Substitutions in a nanobody against the YedYZ catalytic subunit

The nanobody covered a patch of strands and neighbouring loops, mixing small nonpolar side chains with polar and charged ones, on the molybdopterin-dependent catalytic subunit of the DMSO/TMAO reductase YedYZ from Spirosomataceae. All structures and binding outcomes here were computed, and none was measured.

Target sequence: MKNLLFICYFFFSIHSLYPQSRSESIAITGNVEIPLNLTIKDLQQMNVVSGTDFKVVNTSGEIRKEFKTYKGVLLNELLDKAKIVLQSPKEKGKIYFVATATDGYTAIFSYHEIFNNPAGDKVLVLFEENGKTIDKDGVFVLIAGTDKITGARHVKWLKSIEVKKL

Starting nanobody: QVQLVESGGGLVQAGGSLRLSCAASGFTFIILAVHWYRQAPGKEREWVAAINTGSGYTHYADSVKGRFTISRDNAKNTVYLQMNSLKPEDTAVYYCNVLVEVGEDEYDNYWGQGTQVTVSS

Numbering is sequential along each chain, not by an antibody scheme. Each step modified the running best, initially the starting nanobody.

1. V102I, Y107T and N109H changed CDR3. V102 had no steady contact, Y107 lay against target A27, T29 and S160 and hydrogen-bonded to T29, and N109 grazed target Q20 and N37. The variant ranked far lower and had no reliable pose. Losing the aromatic ring was a plausible cause, though not an isolated one.

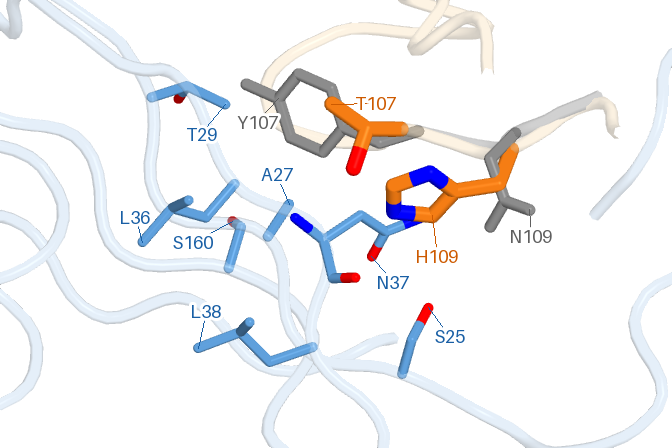
Y107T and N109H overlaid on the earlier pose, with old side chains gray, new ones orange, and target residues including A27, T29 and N37 blue. Only one of the repeated predictions is pictured each time, with dashes for its possible hydrogen bonds; the description keeps to bonds found in a majority of the models.

2. Y107W and N109D replaced the same tyrosine over target A27, T29 and S160 and the asparagine near target N37. Predicted binding was much weaker, with no dependable placement. Tryptophan may have been too bulky, or the added charge unsuitable.

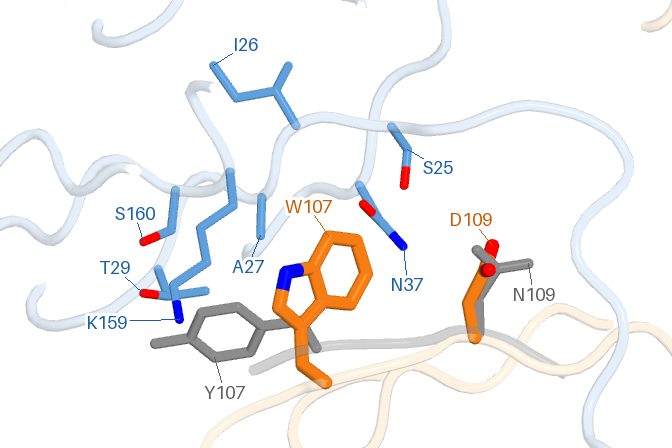
Y107W and N109D on the earlier pose, near target A27, T29, N37 and S160.

3. Y57H and D105F accompanied N109D. Y57 in CDR2 had rested on target E33, while D105 in CDR3 made a backbone hydrogen bond to target K159, close to the like-charged target E162. The set was predicted to be very damaging, and no clear pose emerged. N109D was shared with step 2, making it a suspect without clearing the others.

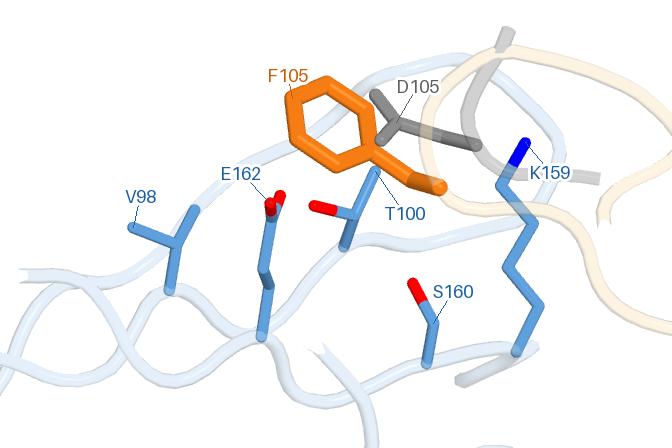
D105F on the earlier pose, near target K159, S160 and E162.

4. Y57E and Y107K put charges in place of the tyrosines lying on target E33 and on target A27, T29 and S160. This design was predicted to bind far worse and could not be placed reliably. Glutamate probably repelled target E33, and lysine offered no flat ring for packing.

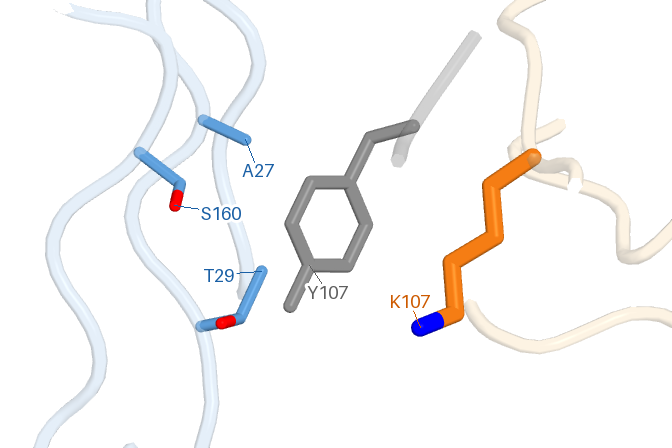
Y107K on the earlier pose, beside target A27, T29 and S160.

5. L32I, N52R and D108N altered each CDR in turn. L32 and N52 touched target P35, N52 also hydrogen-bonded to the backbone of target V32 and E33, and D108 skimmed target P19, S21 and N37. The result ranked much lower, without a credible pose. A long arginine seemed unlikely to reproduce asparagine's close hydrogen bonds.

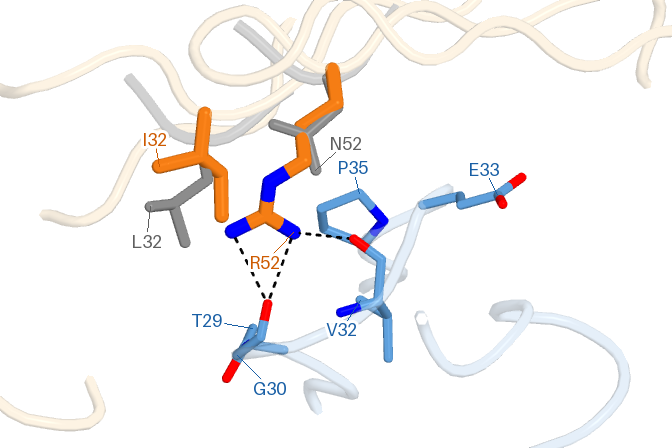
N52R and L32I with target V32, E33 and P35.

6. F29S replaced a CDR1 residue lacking steady contact, and N52L replaced the asparagine bonded to the target's backbone. Predicted binding was far weaker and the pose uncertain. Leucine's side chain cannot hydrogen-bond, although losing F29 might also have unsettled CDR1.

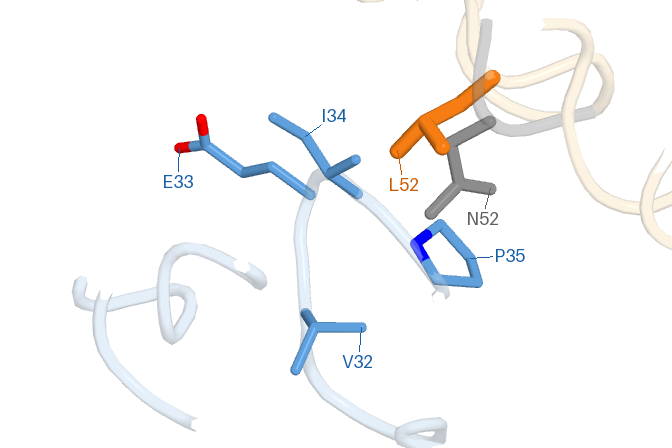
N52L beside target V32, E33, I34 and P35.

7. L32F enlarged the CDR1 leucine on target P35, while E106Y replaced a CDR3 glutamate that only brushed target K159. The pair was predicted to be severely damaging. No trustworthy pose remained to explain why, but either ring could have caused crowding.

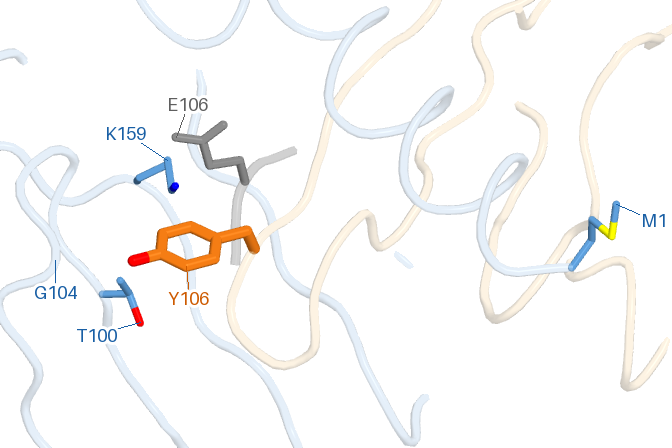
E106Y near target T100, G104 and K159.

8. T53S changed a CDR2 residue without steady contact, and D108A trimmed the CDR3 aspartate skimming target P19, S21 and N37. This was predicted to be advantageous and became the running best. The pose shifted and A108 settled against target P19, while S53 still had no steady partner. D105 gained a salt bridge to target K159 and a hydrogen bond to target S160, on which Y107 no longer rested. Alanine plausibly suited the nonpolar proline better than a carboxylate, though T53S may have contributed.

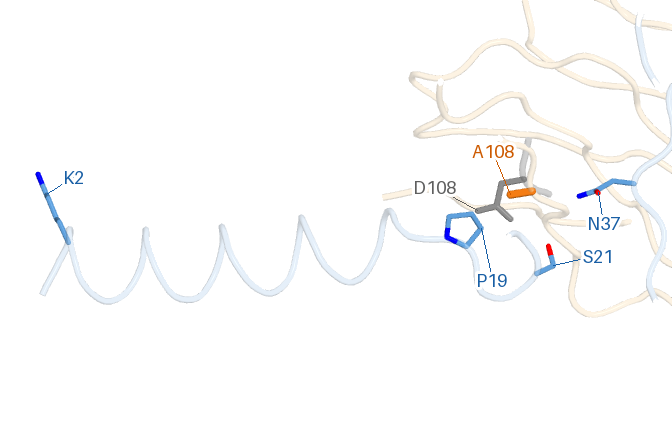
D108A with target P19, S21 and N37.

9. N52S and Y57N altered the CDR2 contacts around target E33, and L99Q replaced a CDR3 leucine covering target P35, L36 and N37. The variant ranked far below the running best and lacked a convincing pose. Shorter CDR2 side chains and a polar residue at 99 may have loosened several contacts together.

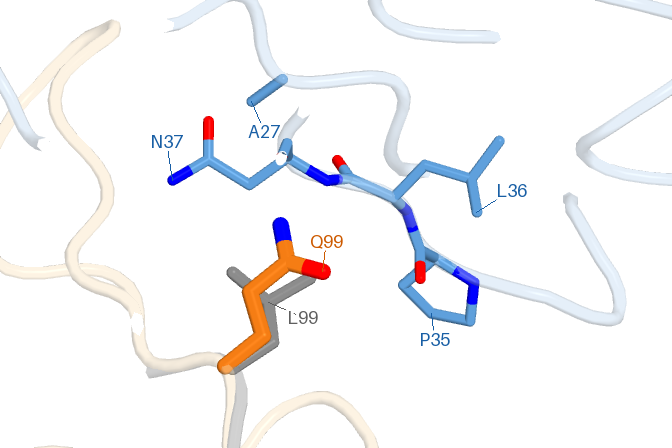
L99Q on the earlier pose, near target P35, L36 and N37.

10. L99T and Y110M changed that leucine on target P35, L36 and N37 and the CDR3 tyrosine on target P19. The design was predicted to bind much worse, with its placement unresolved. As in step 9, position 99 had become more polar, suggesting a need for hydrophobic bulk there.

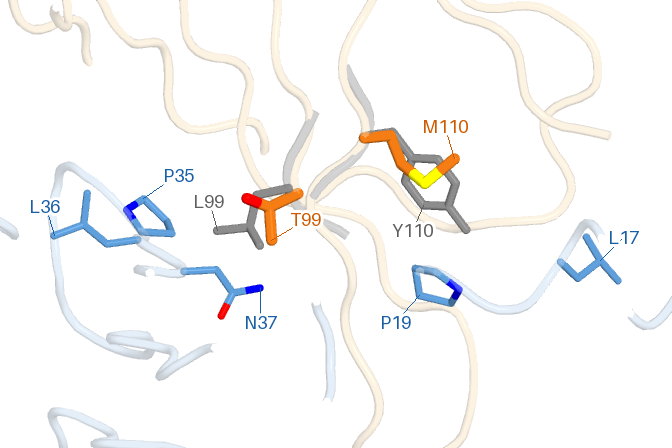
L99T and Y110M on the earlier pose, with target L17, P19, P35, L36 and N37.

11. L99F and Y107F replaced the leucine on target P35, L36 and N37 and the tyrosine on target A27 and T29. They were predicted to be tolerated, ranking about level, and were not kept. F99 retained the leucine's contacts and reached target A27 and T29, while F107 added target S160. The tyrosine hydroxyl appeared dispensable here, and broader contact did not guarantee a higher rank.

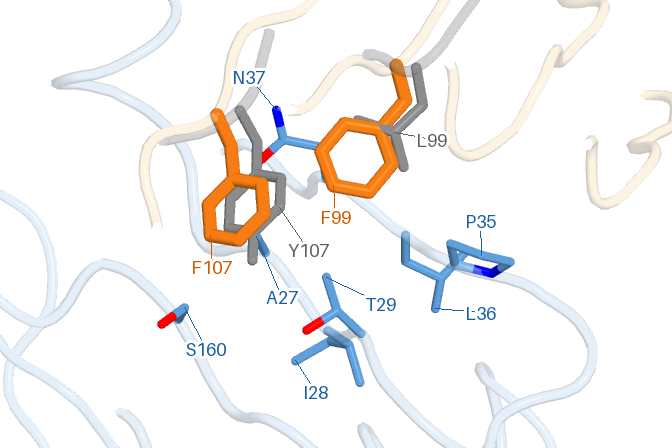
L99F and Y107F with target A27, T29, P35, N37 and S160.

12. D105G removed the side chain bonded to target K159 and S160, and N109S shortened an asparagine by then hydrogen-bonded to the backbone of target N37. Predicted binding was stronger, and both substitutions were carried forward. G105 kept the backbone bond to target K159, E106 took over the salt bridge, S109 hydrogen-bonded to target N37, and Y107 regained target S160. Glycine's flexibility may have helped CDR3 settle, but its effect could not be separated from serine's.

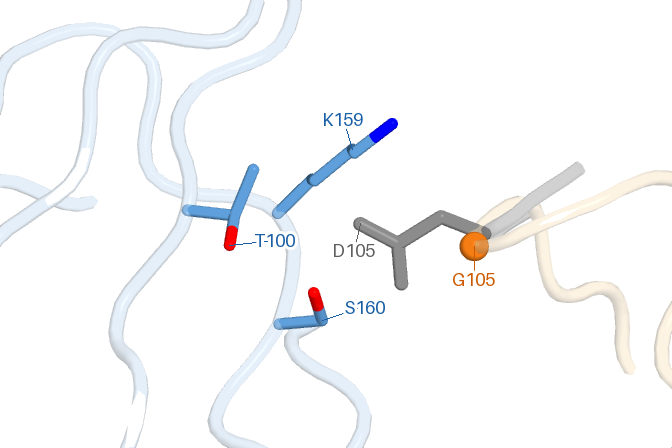
D105G beside target T100, K159 and S160.

13. Y57R replaced the tyrosine on target E33, and S109H the serine bonded to target N37. The pair ranked far lower, with no reliable pose. Arginine should complement a glutamate, so suspicion fell more on the bulky histidine, also present in step 1.

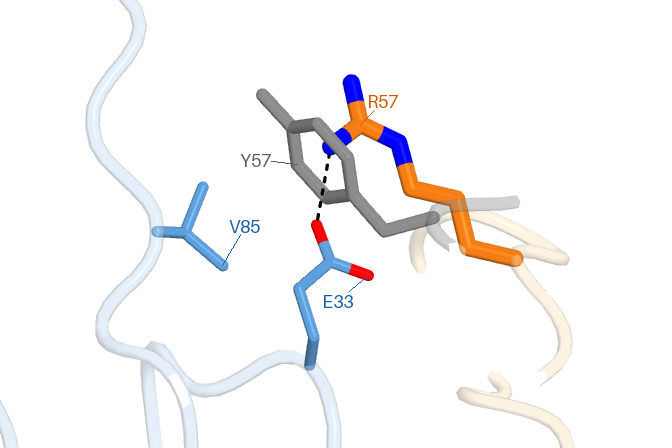
Y57R with target E33 and V85.

14. S55T, Y57R and L99F came together. S55 in CDR2 had no steady contact, Y57 lay on target E33, and L99 covered target P35, L36 and N37. The variant was predicted to bind better and became the running best. In a shifted pose, R57 formed a salt bridge with target E33, T55 grazed that glutamate, and F99 extended to target A27 and T29. Framework E44 and W47 met target Q45 and I34 respectively, while N52 left target P35 and H59 left target K83. Since L99F had brought no gain in step 11, the charge pair was an attractive but unproven explanation.

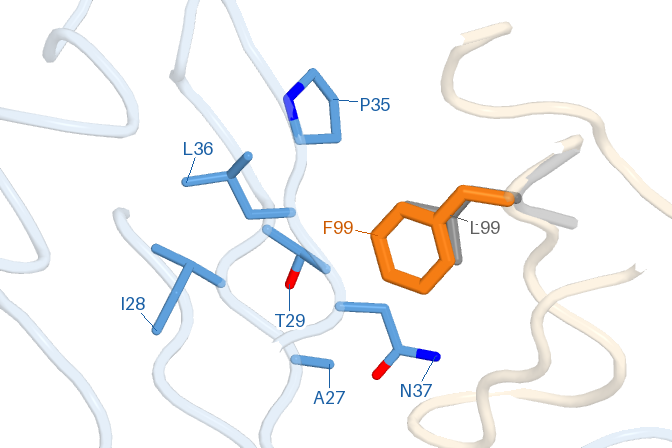
L99F with the old binder laid onto the new pose, near target A27, T29, P35, L36 and N37.

15. R57Y, A108E and S109N replaced the residues that paired with target E33, rested on target P19 and bonded to target N37. Predicted binding was far weaker, so none was kept. Y57 touched target E33 without a salt bridge, and E108 left target P19 and only grazed target N37, to which N109 still hydrogen-bonded. The contact changes of E44, W47, N52 and H59 from step 14 reversed. Earlier running bests had carried Y57 and N109, so the acid at 108 seemed a likely cost, alongside the lost salt bridge.

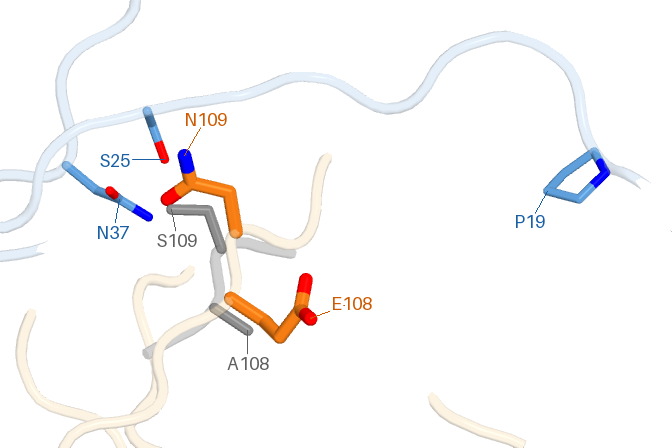
S109N and A108E with target P19, S25 and N37.

The best design overall came from step 14 and carried T53S, S55T, Y57R, L99F, D105G, D108A and N109S. It ranked far higher than the start, with a confidently predicted interface.

Final nanobody: QVQLVESGGGLVQAGGSLRLSCAASGFTFIILAVHWYRQAPGKEREWVAAINSGTGRTHYADSVKGRFTISRDNAKNTVYLQMNSLKPEDTAVYYCNVFVEVGEGEYASYWGQGTQVTVSS

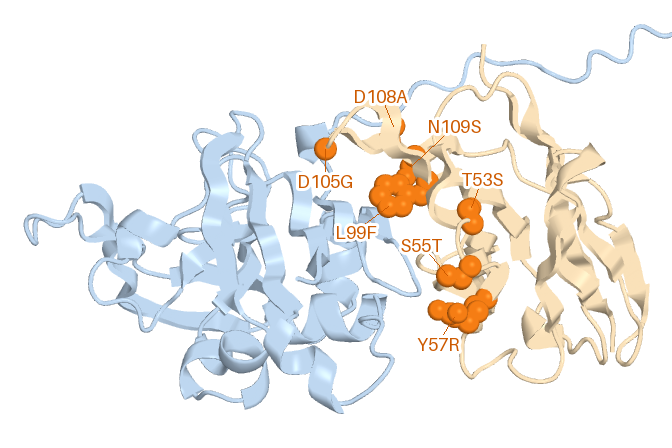
The final complex, with the target pale blue, the binder pale orange and side chains that differ from the start as orange spheres.

Along the target stretch from V32 to N37, the predictions favored asparagine at binder position 52 for backbone hydrogen bonds, arginine at 57 opposite target E33, and leucine or phenylalanine at 99, with binder L32, A33 and H35 around target P35. Elsewhere in CDR3 they favored tyrosine or phenylalanine at 107 over target A27 and T29, alanine at 108 against target P19, serine at 109 beside target N37, and glycine at 105 with glutamate at 106 to engage target K159.

The predictions disfavored designs that replaced binder N52, made 99 polar, put threonine, lysine or tryptophan at 107, placed an acid at 57 or 108, or carried histidine or aspartate at 109. Because every step combined substitutions, each of these single-position preferences remained an inference.